Interviewer: The target is a UBC core domain-containing protein from Pentapetalae: MDDGDDIYMRSWTGTIIGPHNSVHEGRIYQLKLFCDKDYPEKPPTVRFHSRVNMTCVNHETGVVEPKKFGILANWQREYTMEDILTQLKKEMAAPHNRKLVQPPEGTYF

The starting antibody Fv, numbered sequentially along each chain, is: VH: EVKLEESGGGLVQPGGSMKLSCAASGFTFSKLYMDWVRQSPEKGLEWVAEIENKAFNYATNYAESVKGRFTISRDDSRSVVYLQMNNLKPEDTGIYYCTGYQNQYWGQGTTLTVSS VL: DIVLTQSPASLAVSLGQRATISCRASESNSDIDRLTRNWFQQKAGQPPKFLIYATSMLLSGVPARFSGSGSGTDFSLIIHPVEEDDTAVYFCQQASEDSATFGGGTKLEIK

Modelled complex:
């Protein structure tokens, strides 16, 4: 049994409650954060399960694209899953996402 | 029932001023940014101005063609958005629509005619 | 500033056939463009009606015979099969953080 492989192959479930005064308000967003063997030196893979339109989220897969999201693009090994979720919540309320029409609540990738 | 109702249009001479109003009901007005979009046979649909909600400090943006002459404002307590238009030009002639909820809500429009 | 050029300016299509309306943007950033490209329908005497958002997503209540696609600087509205009720002017739009731009419109008639 290889405990090392089991450790870095973990998956985490994240939840974001849509920011107040946004089109997301009152919506519950579910995400998966997946850690492979390179974590924490490299960031986790982050994927929305709940549909969302954001500039940093791949429209077809729900994957948060690292090059388009600062915390993942400039990853530091000290960052936590909570840091990622906090920054994603801030990103939801950002002006550049403000005009994006959102899919119906309760739809998934 | 969502309703946006524009008013204040009419005939005005070039160089004149006019203030448009848009009364909103049937949705939470204070949470949405609001726009004015105008339409003429010559230019089709043309975005004019937008104003954000309180959380975004009521930030405004204007089309280059109206910047410095038009001022968008809002009164959240009355659920009204305004467009103050100064130094009007013949090319400002058209139907002015108030829009909200990311251009999903539209009024019926009010007509502005700028002519000698 | 982004300029949207629609083609054709007008289009006559037989009932039941396919109508394709094209929109070309003067510049493209595929990361933002897909999410900010919209289509509107305007029937005579009415305000515009939002049809499609994010290039290909239908707003609630829009019939499935409407569809959208696009890549690079080009995006299109497709109506198939065309029905009598589709007589209207169609506008493309690209919304940005601090502005919005509409195309010049395409008049669709049923022949």
């Amino acid at each position: 049994m290889d405990d090392g492989d089991d450790i870095y192959m973990r998956s985490w479930t994240g939840t974001i409650i849509g920011p107040h005064n946004s089109v997301h308000e009152g919506r519950i967003y579910q995400l998966k954060l997946f850690c492979d063997k390179d974590y924490p030196e490299k960031p986790p893979t982050v994927r929305f399960h709940s549909r969302v339109n954001m500039t940093c989220v791949n429209h077809e897969t729900g994957v948060v694209e690292p090059k388009k999201f600062g915390i993942l693009a400039n990853w530091q090994r000290e960052y936590t899953m909570e840091d990622i979720l906090t920054q994603l919540k801030k990103e939801m309320a950002a002006p550049h996402n403000r005009k994006l029409v959102q899919p119906p609540e309760g739809t998934y990738f | 029932e969502v309703k946006l109702e524009e008013s204040g249009g009419g005939l005005v001479q070039p160089g004149g001023s006019m203030k448009l109003s848009c009364a909103a009901s049937g949705f939470t007005f204070s949470k949405l940014y609001m726009d004015w979009v105008r339409q003429s046979p010559e230019k089709g649909l043309e975005w004019v101005a937008e104003i954000e909600n309180k959380a975004f400090n009521y930030a405004t943006n204007y089309a280059e063609s109206v910047k410095g002459r038009f001022t968008i404002s809002r009164d959240d307590s009355r659920s009204v958005v305004y467009l103050q238009m100064n130094n009007l030009k013949p090319e400002d002639t058209g139907i002015y629509y108030c829009t909200g909820y990311q251009n999903q809500y539209w009024g019926q429009g009010t007509t502005l005619t700028v002519s000698s | 500033d982004i300029v949207l050029t629609q083609s054709p300016a007008s289009l006559a299509v037989s009932l039941g056939q396919r109508a394709t309306i094209s929109c070309r943007a003067s510049e493209s950033n595929s990361d933002i463009d897909r999410l900010t490209r919209n289509w509107f329908q305007q029937k005579a005497g009415q305000p515009p009606k939002f049809l499609i958002y994010a290039t290909s997503m239908l707003l609630s209540g829009v019939p499935a015979r409407f569809s959208g696609s696009g890549s690079g600087t080009d995006f299109s509205l497709i109506i198939h099969p065309v029905e009598e009720d589709d007589t209207a002017v169609y506008f493309c739009q690209q919304a940005s953080e601090d502005s919005a731009t509409f195309g010049g419109g395409t008049k669709l008639e049923i022949k």

Designer: Every structure and binding effect here is computed, not measured.

Interviewer: Is light Glu97Asp something I'd regret ordering?

Designer: Probably; predicted binding gets far worse. In CDR-L3, Glu97 rests against the target's helical Pro95 and His96. Aspartate keeps the charge but yields no reliable pose, suggesting that reach matters.

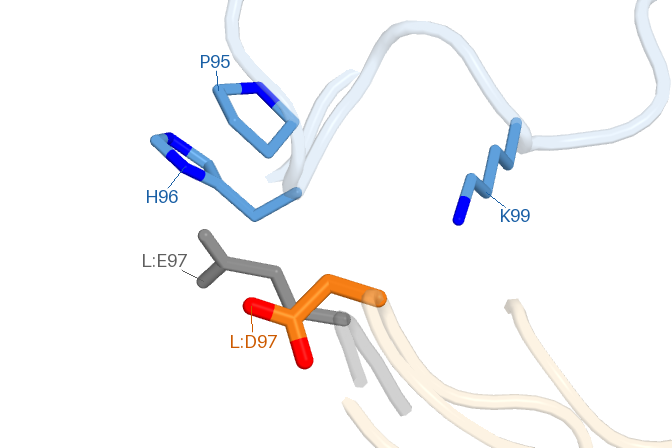
Light Glu97Asp beside target Pro95, His96 and Lys99, with the old side chain gray, the new orange and the target blue. The close-ups each come from a single predicted structure, whose polar contacts are dashed; the text counts only contacts that most of the models share.

Interviewer: Does heavy Tyr33Ser make it bind better?

Designer: No, it is predicted to bind far worse. This CDR-H1 ring lies against target Arg98 and Lys99. With serine the placement becomes uncertain, probably because those long side chains lose a broad supporting surface.

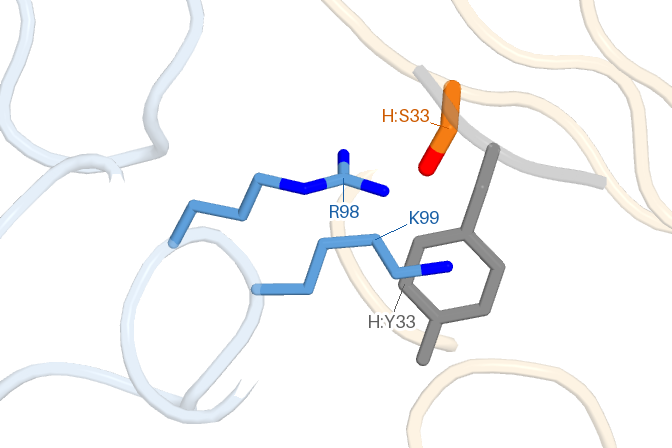
Heavy Tyr33Ser with target Arg98 and Lys99.

Interviewer: Briefly, light Tyr53Asp plus light Glu97Asp?

Designer: They sharply impair predicted binding, leaving no dependable pose. Framework Tyr53 normally covers target Val101 and Gln102. But Glu97Asp is already damaging alone, so we can't judge Tyr53Asp separately.

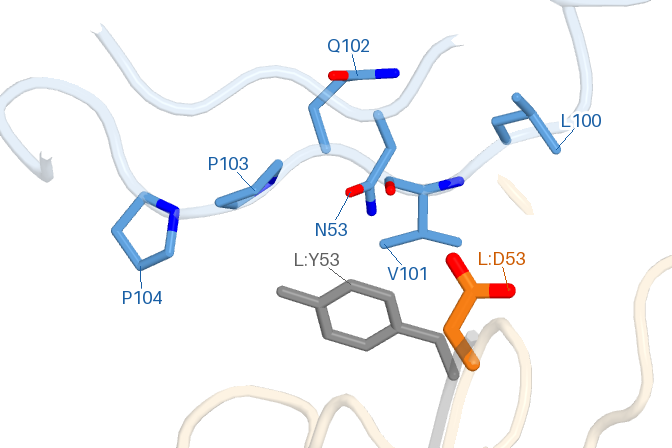
Light Tyr53Asp, laid onto the earlier pose, with target Val101 and Gln102.

Interviewer: Would I regret heavy Leu32Thr with heavy Glu50Leu?

Designer: Probably; computed binding drops, and the pose is uncertain. Leu32 in CDR-H1 only grazes target Arg98, whereas Glu50 in CDR-H2 forms a salt bridge with target Lys99. Leucine can't supply that charge, a plausible cause, though the mutations aren't separated.

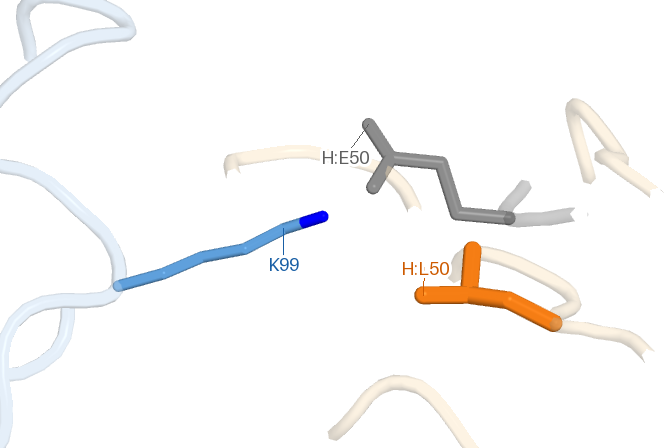
Heavy Glu50Leu with target Lys99.

Interviewer: Does light Asp31Ser improve binding?

Designer: No, predicted binding stays about the same. Asp31 in CDR-L1 pairs with target Lys68 but also sits near the negative target Glu65. Serine just brushes target Thr55 and Lys68, so losing both attraction and repulsion may even out. The starting design remains the template, our best so far.

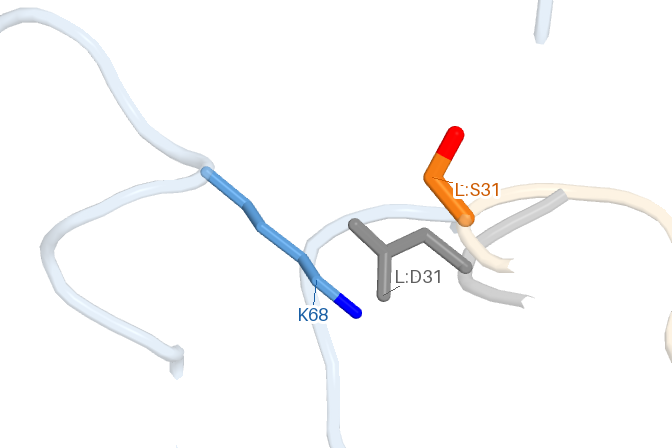
Light Asp31Ser with target Lys68.

Interviewer: And light Tyr53Val?

Designer: It greatly impairs predicted binding, with no convincing pose. Valine is hydrophobic but short and branched, and presumably can't cover target Val101 and Gln102 as the ring does.

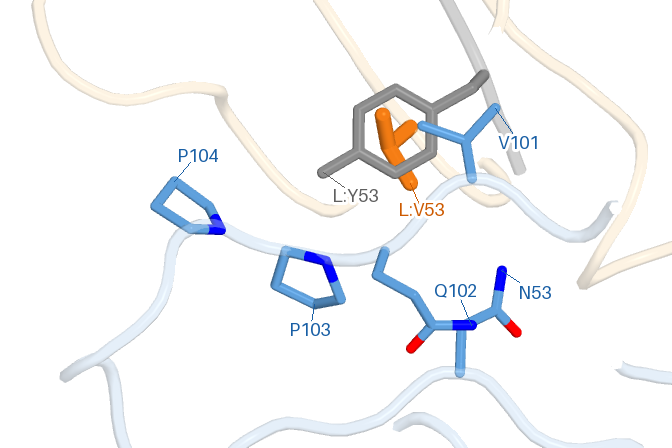
Light Tyr53Val with target Val101, Gln102 and their neighbors.

Interviewer: Would ordering heavy Glu50Lys be a mistake?

Designer: Probably; expected binding is far worse, and the model can't settle on a pose. The salt bridge partner of target Lys99 becomes another positive charge, likely turning attraction into repulsion.

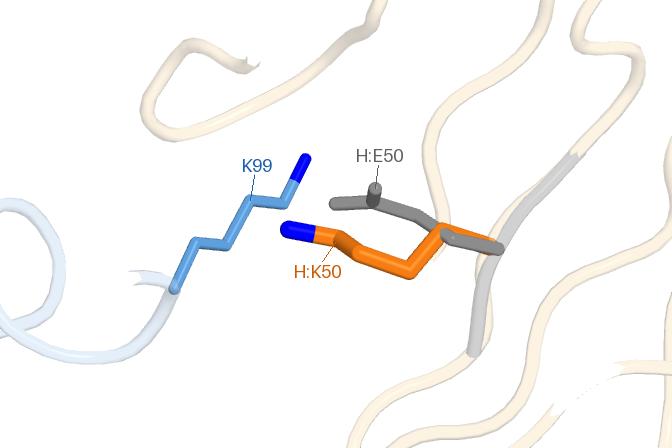
Heavy Glu50Lys, laid onto the earlier pose, with target Lys99.

Interviewer: Does heavy Asn53Asp help it bind?

Designer: No, predicted binding falls steeply and the pose is unreliable. This CDR-H2 asparagine has only glancing contact with target Asn21 and Arg98, so the contacts don't explain the loss.

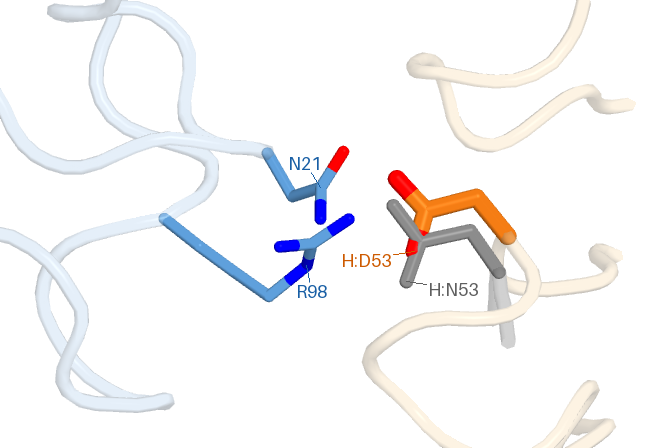
Heavy Asn53Asp with target Asn21 and Arg98.

Interviewer: In brief, heavy Gln104Asn?

Designer: It badly impairs computed binding. Gln104 in CDR-H3 merely skims target Val101, yet shortening it leaves no trustworthy pose. Again the contacts offer little explanation.

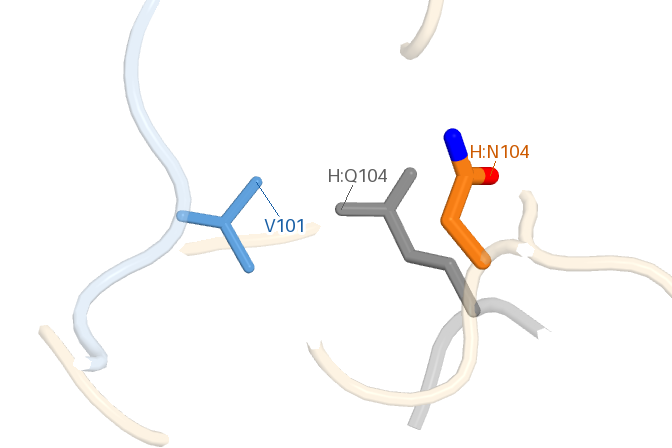
Heavy Gln104Asn with target Val101.

Interviewer: Would I regret heavy Glu52Trp together with light Ser96Asn?

Designer: No, predicted binding improves. Heavy position 52, in CDR-H2, gives up its salt bridge to target Arg98, and tryptophan lies against both Arg98 and Lys99. In CDR-L3, Asn96 keeps serine's backbone hydrogen bond to Lys99. Neither earns individual credit here, and both enter the template.

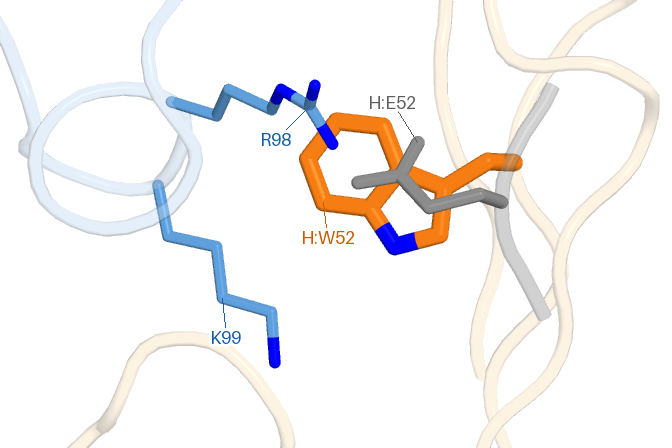
Heavy Glu52Trp with target Arg98 and Lys99.

Interviewer: Do heavy Tyr33Ala and heavy Phe56Trp strengthen binding?

Designer: No, it is predicted to bind far worse, with no clear pose. In this template Tyr33 contacts target Lys99, and Phe56 in CDR-H2 contacts target Arg98. Losing the tyrosine ring could suffice, as with serine, but the bulkier tryptophan may contribute.

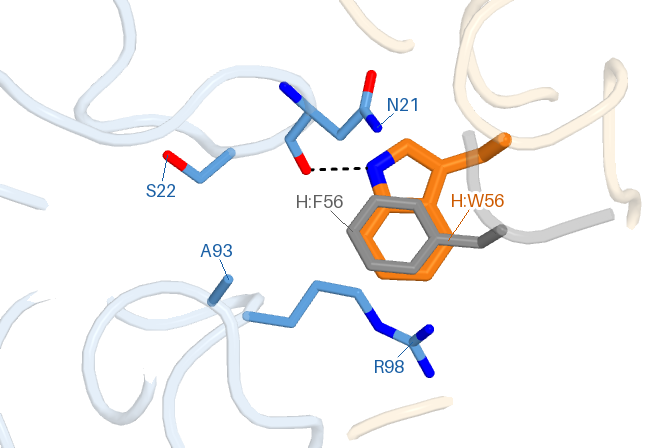
Heavy Phe56Trp with target Asn21, Ser22, Ala93 and Arg98.

Interviewer: What about heavy Trp52Asp with light Asp98Arg?

Designer: They impair predicted binding. Asp52 replaces tryptophan's packing with salt bridges to target Arg98 and Lys99. However, light position 98 in CDR-L3 goes from grazing Lys99 to no consistent contact, and light Asn96 loses its hydrogen bond. Arginine may disturb that loop near a positive patch, though either mutation could be responsible.

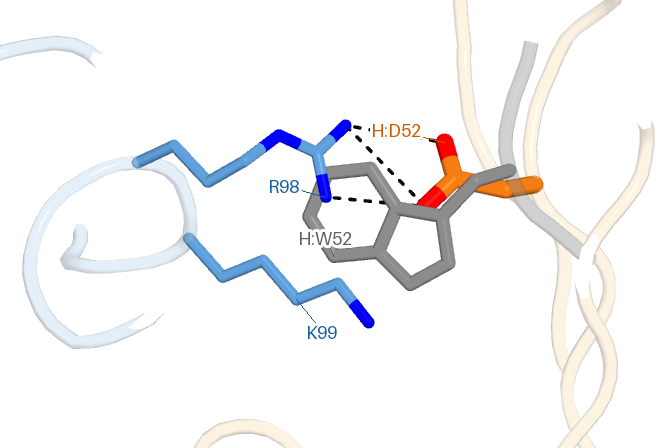
Heavy Trp52Asp with target Arg98 and Lys99.

Interviewer: Is light Thr36Phe an order I'd regret?

Designer: No, it improves modelled binding. Threonine in CDR-L1 scarcely reaches target Leu100, while phenylalanine packs against both Leu100 and Thr55. Light Ile32 also gains contact with Thr55. The ring seems to fill spare room between these target loops, and it joins the template.

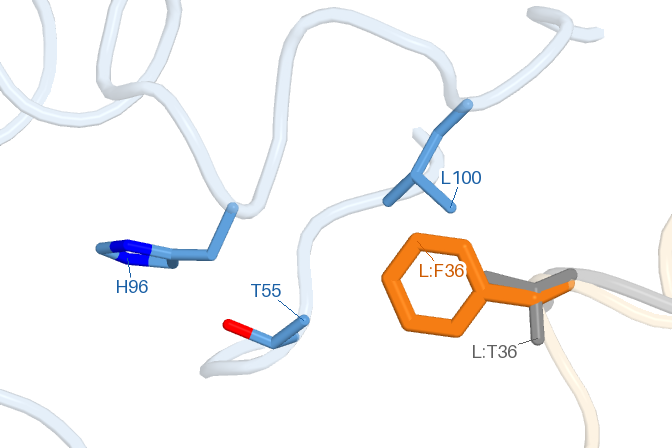
Light Thr36Phe with target Thr55, His96 and Leu100.

Interviewer: Does light Tyr53Met give better binding?

Designer: No, predicted binding is far worse, and the placement is doubtful. Methionine is longer than valine, yet neither replaces tyrosine against target Val101 and Gln102. That points to a need for the flat ring, or perhaps its hydroxyl.

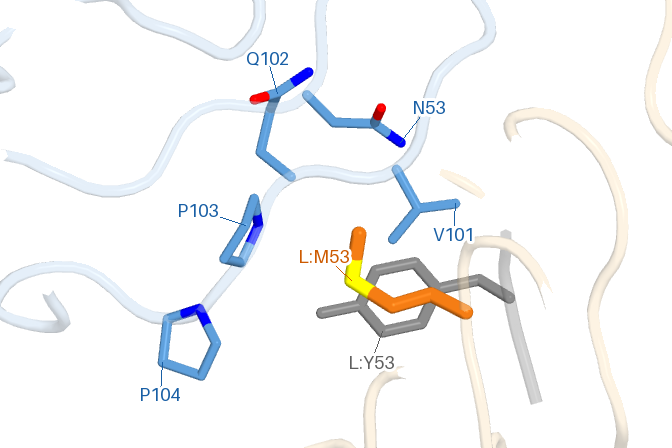
Light Tyr53Met with target Val101, Gln102 and their neighbors.

Interviewer: Briefly, heavy Tyr33Glu plus light Leu35Phe?

Designer: They severely impair predicted binding, with no credible pose. Glutamate might complement target Lys99, but it again removes the ring. Leu35 in CDR-L1 nestles against target Asn53, Thr55 and Leu100, where phenylalanine might crowd. We can't apportion the blame.

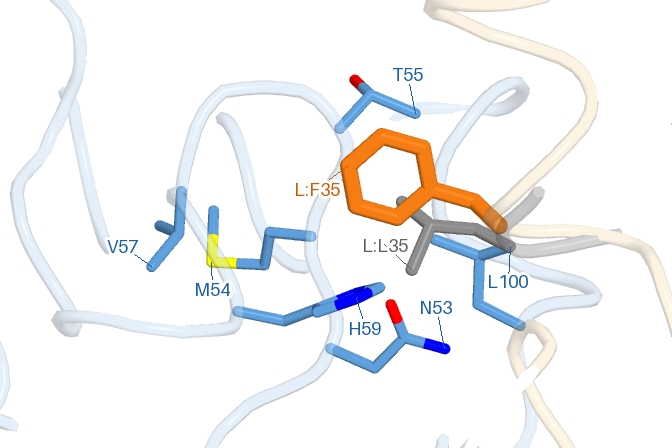
Light Leu35Phe with target Asn53, Thr55, Leu100 and their neighbors.

Interviewer: Would I regret heavy Trp52Glu?

Designer: No, predicted binding improves, and the template takes it. Glutamate gives up tryptophan's contact with target Lys99 but restores the salt bridge to Arg98. Heavy Lys31 regains a backbone hydrogen bond to Arg98, heavy Tyr33 meets Arg98 again, and heavy Phe56 reaches target Pro95, although light Leu35 loses target Thr55. This hints that Asn96 drove the earlier paired gain, but Phe36 has since changed the background.

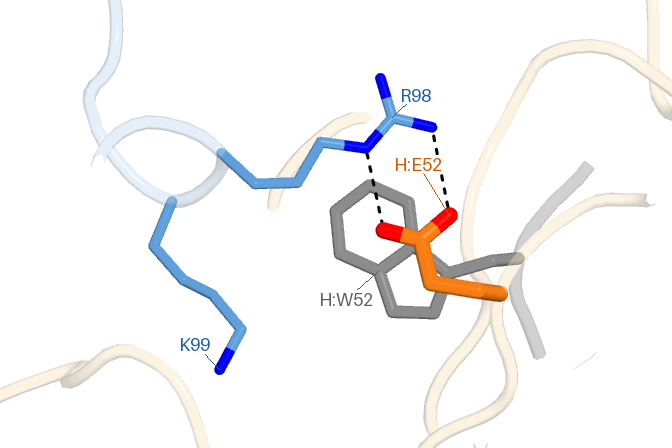
Heavy Trp52Glu with target Arg98 and Lys99.

Interviewer: Which design comes out best overall?

Designer: The one from that round, differing from the start only by light Thr36Phe and light Ser96Asn. It is predicted to bind far better, with a confidently modelled interface: VH: EVKLEESGGGLVQPGGSMKLSCAASGFTFSKLYMDWVRQSPEKGLEWVAEIENKAFNYATNYAESVKGRFTISRDDSRSVVYLQMNNLKPEDTGIYYCTGYQNQYWGQGTTLTVSS VL: DIVLTQSPASLAVSLGQRATISCRASESNSDIDRLFRNWFQQKAGQPPKFLIYATSMLLSGVPARFSGSGSGTDFSLIIHPVEEDDTAVYFCQQANEDSATFGGGTKLEIK

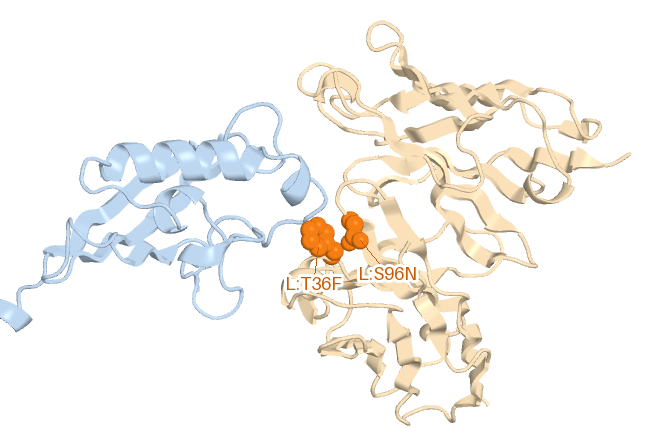
The final complex, with the target pale blue, the binder pale orange and side chains differing from the start as orange spheres.

Interviewer: So what does this target want from a binder?

Designer: The predictions favor a grip centered on target Pro95 through Gln102. Target Arg98 and Lys99 suit glutamates at heavy 52 and 50, with aromatic support from heavy Tyr33 and Phe56. Backbone hydrogen bonds from heavy Lys31, heavy Gln102 and light Asn96 also hold this stretch.

Around that, they favor phenylalanine at light 36 against target Thr55 and Leu100, tyrosine at light 53 over target Val101 and Gln102, and glutamate's full length at light 97 beside target Pro95 and His96. The salt bridge from light Asp31 looks dispensable.

They argue against replacing either tyrosine with a nonaromatic residue, putting positive charge at heavy 50, or assuming that conservative swaps at heavy Asn53 and Gln104 are safe because their contacts are slight.